Side-chain swaps in a minibinder against an NrdH-like glutaredoxin

Target, an NrdH-like glutaredoxin: MTTPITLWTKPNCVQCNAVKRRLVEGLTHQANLSPEQVKQDWQRLIELGRVQEFDLTEPEHADTLKYFKEVLGYSSAPVTEYKNSAVPDMNFPGYNPAEIDKMIERWKSDHEADAARS

Starting design, a 65-residue minibinder: SSPALERELFDKLDEVVKKYGLEEIDDAAQAVIKDFPDVTGKFTEAQLDLLFIEYAKRNGLKMPQ

The starting binder meets the site with three segments. From its second helix, D26 and Q30 reach the target stretch K10 to V14. Its fourth helix lies across target V14, Q15, R21, P35 and Y95. Its tail, M63 to Q65, touches target Q15 and the loop residues S75 and S76.

All structures and binding outcomes here are computed, and none has been checked by experiment. Each trial makes one or more swaps in the template, the best design so far, which is replaced only when a variant outranks it.

Trial 1. For the D49->S variant, predicted affinity falls relative to the template. Binder D49, in the fourth helix, rests against target V14, whereas the serine variant cannot be placed on the target with confidence. The shorter side chain may cover V14 less well, or the lost charge may matter.

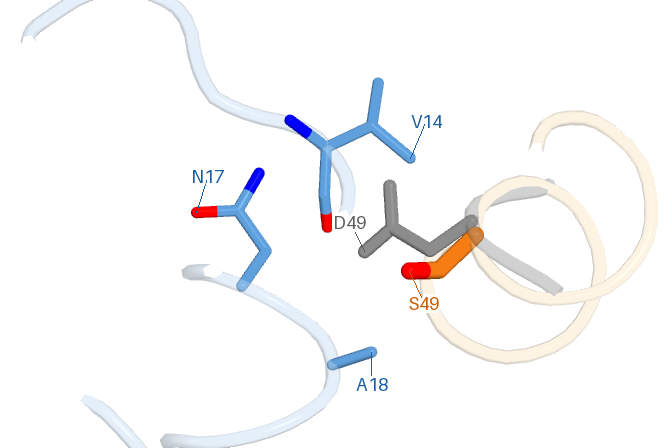
D49->S overlaid on the template's pose near target V14, N17 and A18, with the old side chain gray, the new one orange and target residues blue. In every panel, a dashed line is a polar contact in that particular model; some don't hold up in repeat predictions, and the text doesn't count them.

Trial 2. Scoring of E24->A, D26->M and I53->V together places predicted binding below the template. Binder E24, in a loop, has no stable contact. D26 forms a salt bridge with target K10, hydrogen bonds with N12 and the V14 backbone, and lies against N12 and C13. Binder I53 covers target V14, Q15 and Y95. The variant has no reliable pose. Losing the carboxylate or shortening the hydrophobic side chain could be responsible, but the effects cannot be separated.

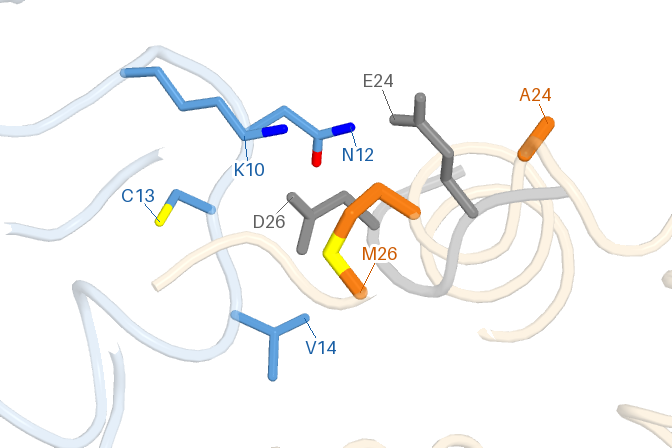
D26->M and E24->A overlaid on the template's pose, with target K10, N12, C13 and V14.

Trial 3. Computationally, the binder carrying D26->L binds less favorably than the template, and its placement becomes uncertain. Leucine resembles aspartate in shape, but its side chain can neither pair with target K10 nor hydrogen bond to the V14 backbone. This suggests that the position needs a polar group.

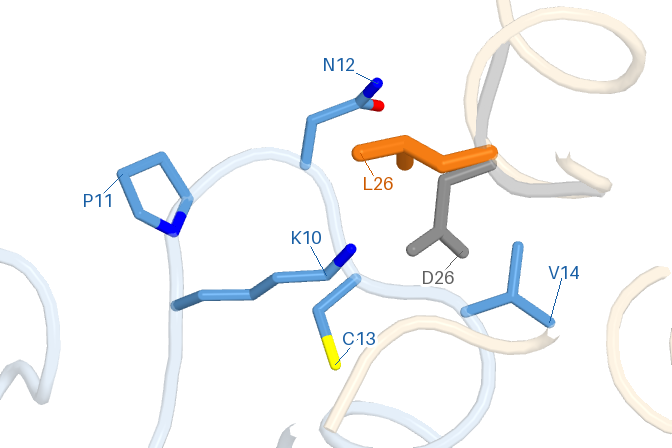
D26->L overlaid on the template's pose, beside target K10 through V14.

Trial 4. The variant with A29->F, Q30->H and D49->V is compared with the template, and its predicted binding is judged worse. In the template, binder A29 grazes target V14, D49 rests on it, and Q30 hydrogen bonds to target N12. No dependable pose emerges after the swaps. Crowding by the phenylalanine is one possibility, though no single swap can be blamed.

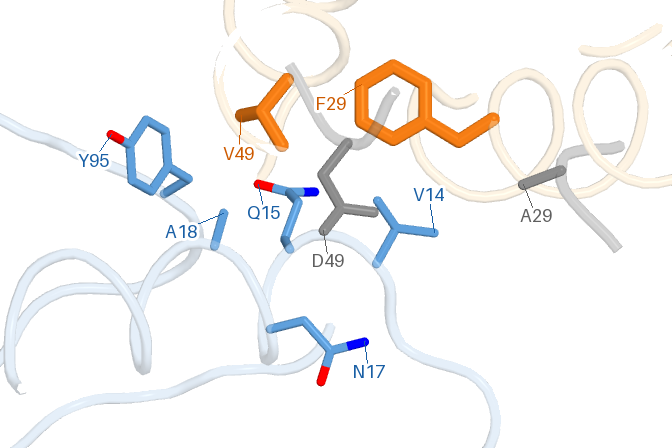
D49->V and A29->F, with target V14, Q15, N17, A18 and Y95.

Trial 5. For the P64->I variant, predicted affinity rises. In the binder's tail, proline sits against target S76, while isoleucine only brushes target K10 and S75, so the contacts do not explain the gain. I64 is carried forward in the new template.

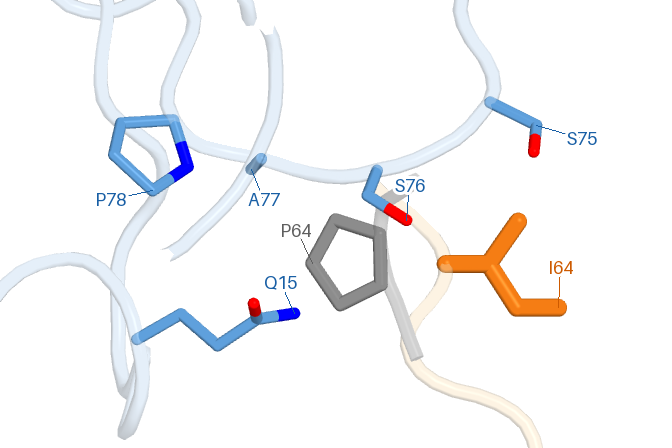
P64->I, with target Q15 and S75 through P78.

Trial 6. Scoring of Q30->Y puts predicted binding far below the template. Binder Q30 makes only glancing contact with target N12 in this template, yet the tyrosine variant cannot be positioned reliably. So light a contact hardly accounts for the loss, and the bulky ring may simply fit poorly beside the target loop.

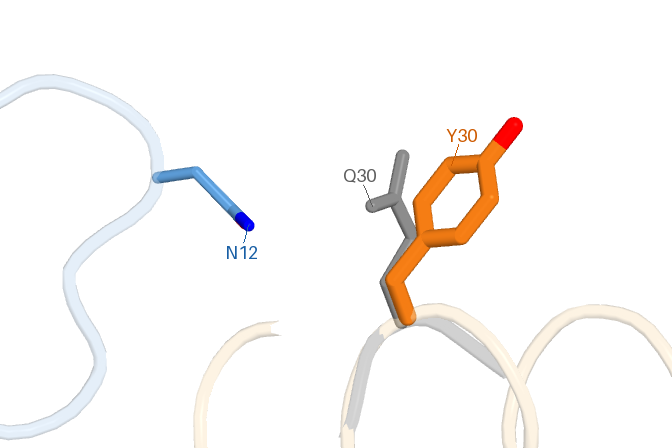
Q30->Y overlaid on the template's pose, next to target N12.

Trial 7. Computationally, the binder carrying D26->N binds far less favorably than the template. Aspartate holds the salt bridge to target K10 and a hydrogen bond to the V14 backbone, while the asparagine variant yields no trustworthy pose. The two side chains are nearly the same size, which suggests that this template depends on the charge.

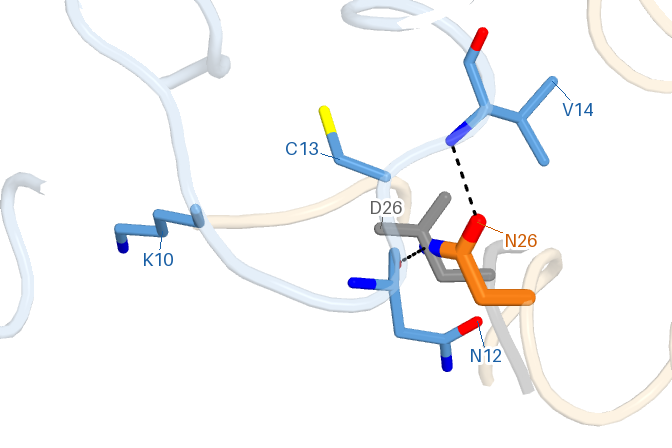
D26->N, with target K10, N12, C13 and V14.

Trial 8. Set against the template, the Q65->L variant is predicted to bind far better. The binder's terminal glutamine only skims target K10, L56, L65, S75 and A77. Leucine settles against target L56, L65, K69, S75, S76 and A77, and its backbone hydrogen bonds to that of S75. Two target leucines and the aliphatic stem of K69 probably form a pocket that suits a hydrocarbon better than an amide. This variant becomes the template.

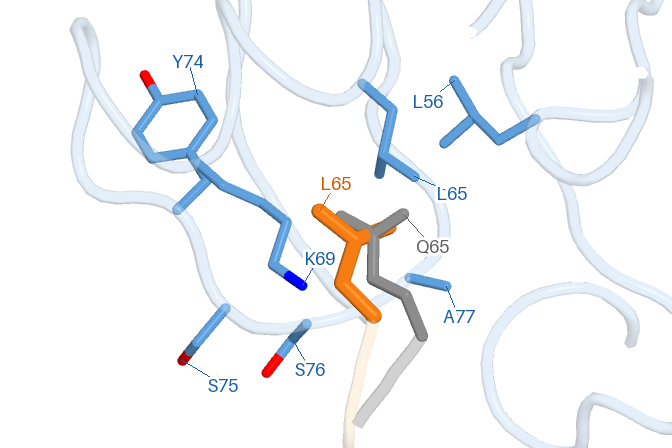
Binder Q65->L, with target L56, L65, K69 and Y74 through A77.

Trial 9. For the variant with Q30->N, I53->Y and I64->Y, predicted affinity falls sharply. Binder Q30 and I64 touch the target only lightly, whereas I53 is seated on target V14, Q15 and Y95. The variant has no well-defined placement. Tyrosine may be too large for that seat, but the other swaps could also contribute.

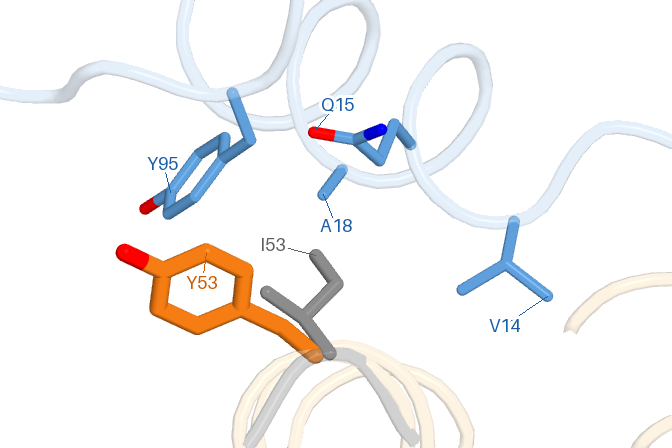
I53->Y overlaid on the template's pose, with target V14, Q15, A18 and Y95.

Trial 10. Scoring of M63->S places predicted binding about level with the template. Methionine leans on target Q15 and hydrogen bonds through its backbone to S76. Serine instead makes a backbone-to-backbone bond with target A77. Meanwhile, binder I64 gains a backbone bond to target K10, and binder L65 reaches target Y74 and V79. The gains and losses appear to cancel, and M63 stays.

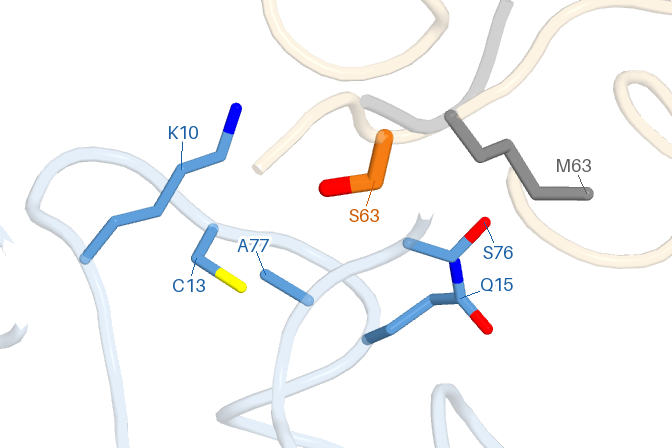
M63->S, with target K10, C13, Q15, S76 and A77.

Trial 11. Computationally, the binder carrying D26->N, now with leucine at its terminus, binds far less favorably than the template. Asparagine still lies against target N12 and C13 and hydrogen bonds to the N12 and V14 backbones, but the K10 salt bridge is gone. Binder L65 also loses target L56. New contacts from binder Q30 to target N12 and from the I64 backbone to target K10 apparently do not compensate.

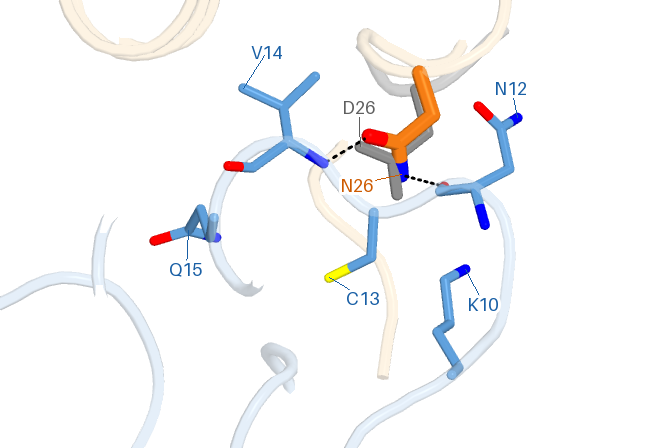
D26->N, with target K10 and N12 through Q15.

Trial 12. The binder's L65->F variant is compared with the template, and its predicted binding is judged better. Phenylalanine keeps every contact of the leucine and adds target Y74 and V79, so the larger ring probably fills the pocket more completely. Elsewhere, binder I64 gains a backbone bond to target K10, and D49 leaves target V14. F65 joins the template.

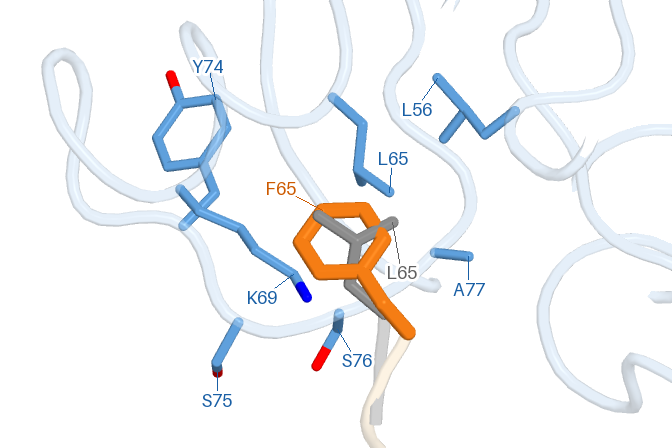
Binder L65->F, with target L56, L65, K69 and Y74 through A77.

Trial 13. For the L50->Y variant, predicted affinity drops steeply. Binder L50, in the fourth helix, lies against target Y95, while tyrosine finds no lasting contact. A compact aliphatic side chain seems to fit against this ring in a way that a longer, more polar aromatic one does not.

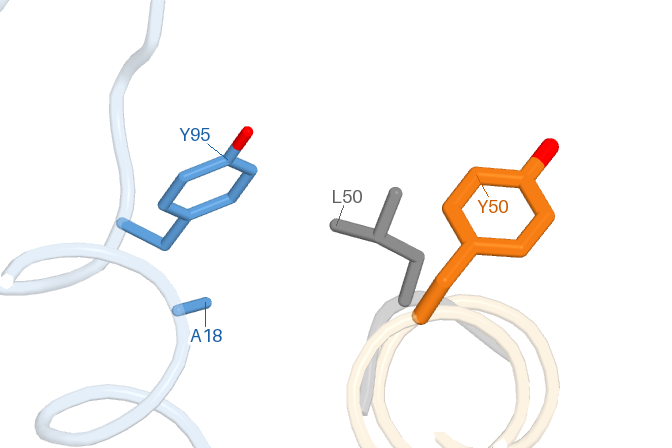
L50->Y, with target A18 and Y95.

Trial 14. Scoring of I64->P leaves predicted binding roughly level with the template. Both residues hydrogen bond to target K10 through their backbone, which may be why the side chain matters little in this exchange. Binder F65 additionally reaches target F68, without clear benefit, and I64 stays.

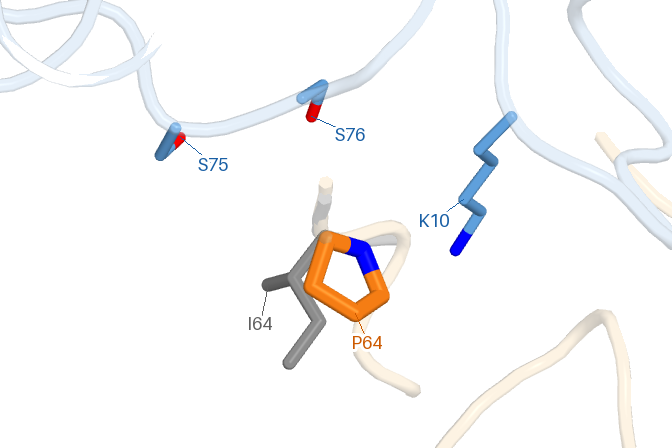
I64->P, with target K10, S75 and S76.

Trial 15. Computationally, the binder carrying M63->Q binds less favorably than the template. Glutamine stays against target Q15, touches K10, and hydrogen bonds to Q15 and the A77 backbone, while binder D49 regains target V14. However, the backbone bonds from binder position 63 to target S76 and from I64 to target K10 disappear. The new polar contacts may not repay those losses and the cost of taking an amide out of water.

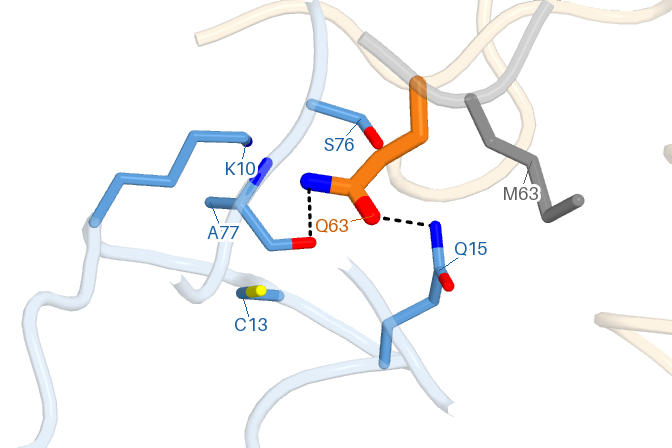
M63->Q, with target K10, C13, Q15, S76 and A77.

Trial 16. Set against the template, the F65->V variant is predicted to bind far worse. Valine keeps the backbone bond to target S75 and still touches target L65 and S75 through A77, but it loses L56, K69, Y74 and V79. Binder I64 also loses its bond to target K10. Valine is probably too short for the pocket, so hydrophobic character alone seems insufficient.

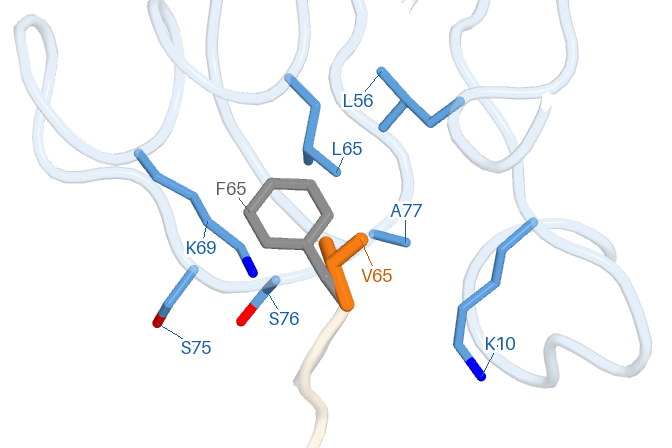
Binder F65->V, with target K10, L56, L65, K69 and S75 through A77.

Trial 17. For the variant with D26->N, Q47->E and I64->P, predicted affinity rises. Binder N26 gives up the salt bridge to target K10 but hydrogen bonds to the N12 and V14 backbones and stays against N12 and C13. Binder position 64 trades its backbone bond to target K10 for one to the A77 backbone, and F65 gains target F68. Position 47, in the fourth helix, has no stable contact before or after.

The contacts do not fully explain this result. Alone, D26->N is strongly unfavorable on two earlier templates, and I64->P is neutral on this one. A better-anchored tail might make the salt bridge dispensable, or E47 might help by restoring the net charge, but neither idea is tested separately. All three swaps are carried forward.

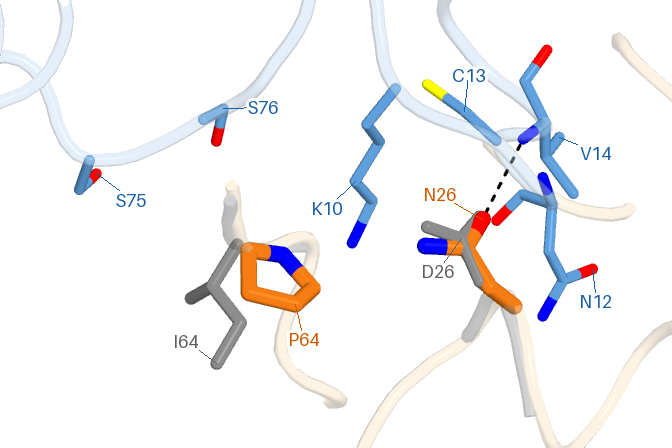
D26->N and I64->P, with target K10, N12, C13, V14, S75 and S76.

Trial 18. Scoring of P64->Y places predicted binding far below the template. Proline's backbone bond to target A77 gives way to faint contacts with K10 and S75 through A77. Binder M63 loses its bond to target S76, and F65 loses both target F68 and a backbone bond to K10. The bulky ring seems to unseat the neighboring tail residues.

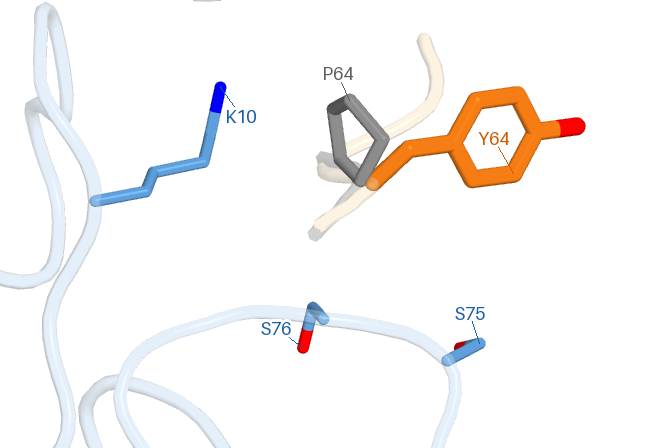
P64->Y, with target K10, S75 and S76.

The best design overall is the variant from trial 17: SSPALERELFDKLDEVVKKYGLEEINDAAQAVIKDFPDVTGKFTEAELDLLFIEYAKRNGLKMPF

It differs from the start by D26->N, Q47->E and Q65->F, with position 64 back at proline. Its predicted binding is far better than that of the starting design, and its interface is modelled with confidence.

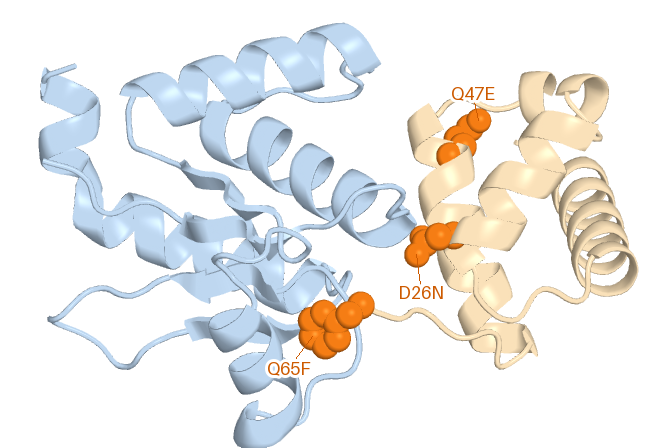
The final complex, with the target pale blue, the binder pale orange and the side chains that differ from the start as orange spheres.

Above all, the predictions favor a large hydrophobic side chain at binder position 65, in the pocket lined by target L56, L65, F68, K69, Y74 and V79. Phenylalanine does best, followed by leucine, while glutamine and valine fare poorly. The tail also holds target K10 and S75 through A77 with its backbone. Methionine or serine at binder position 63 and proline or isoleucine at 64 suit this arrangement, whereas glutamine at 63 and tyrosine at 64 are disfavored.

At binder position 26, the predictions favor a small polar side chain that can hydrogen bond to the target backbone around V14. Aspartate is the safer choice, since asparagine succeeds only alongside E47, P64 and F65. On the binder's fourth helix, they favor keeping L50 against target Y95, F52 against V14 and I53 across V14, Q15 and Y95, although of these only L50 is tested alone. They also disfavor leucine at binder position 26, serine at 49, and tyrosine at 30 or 50.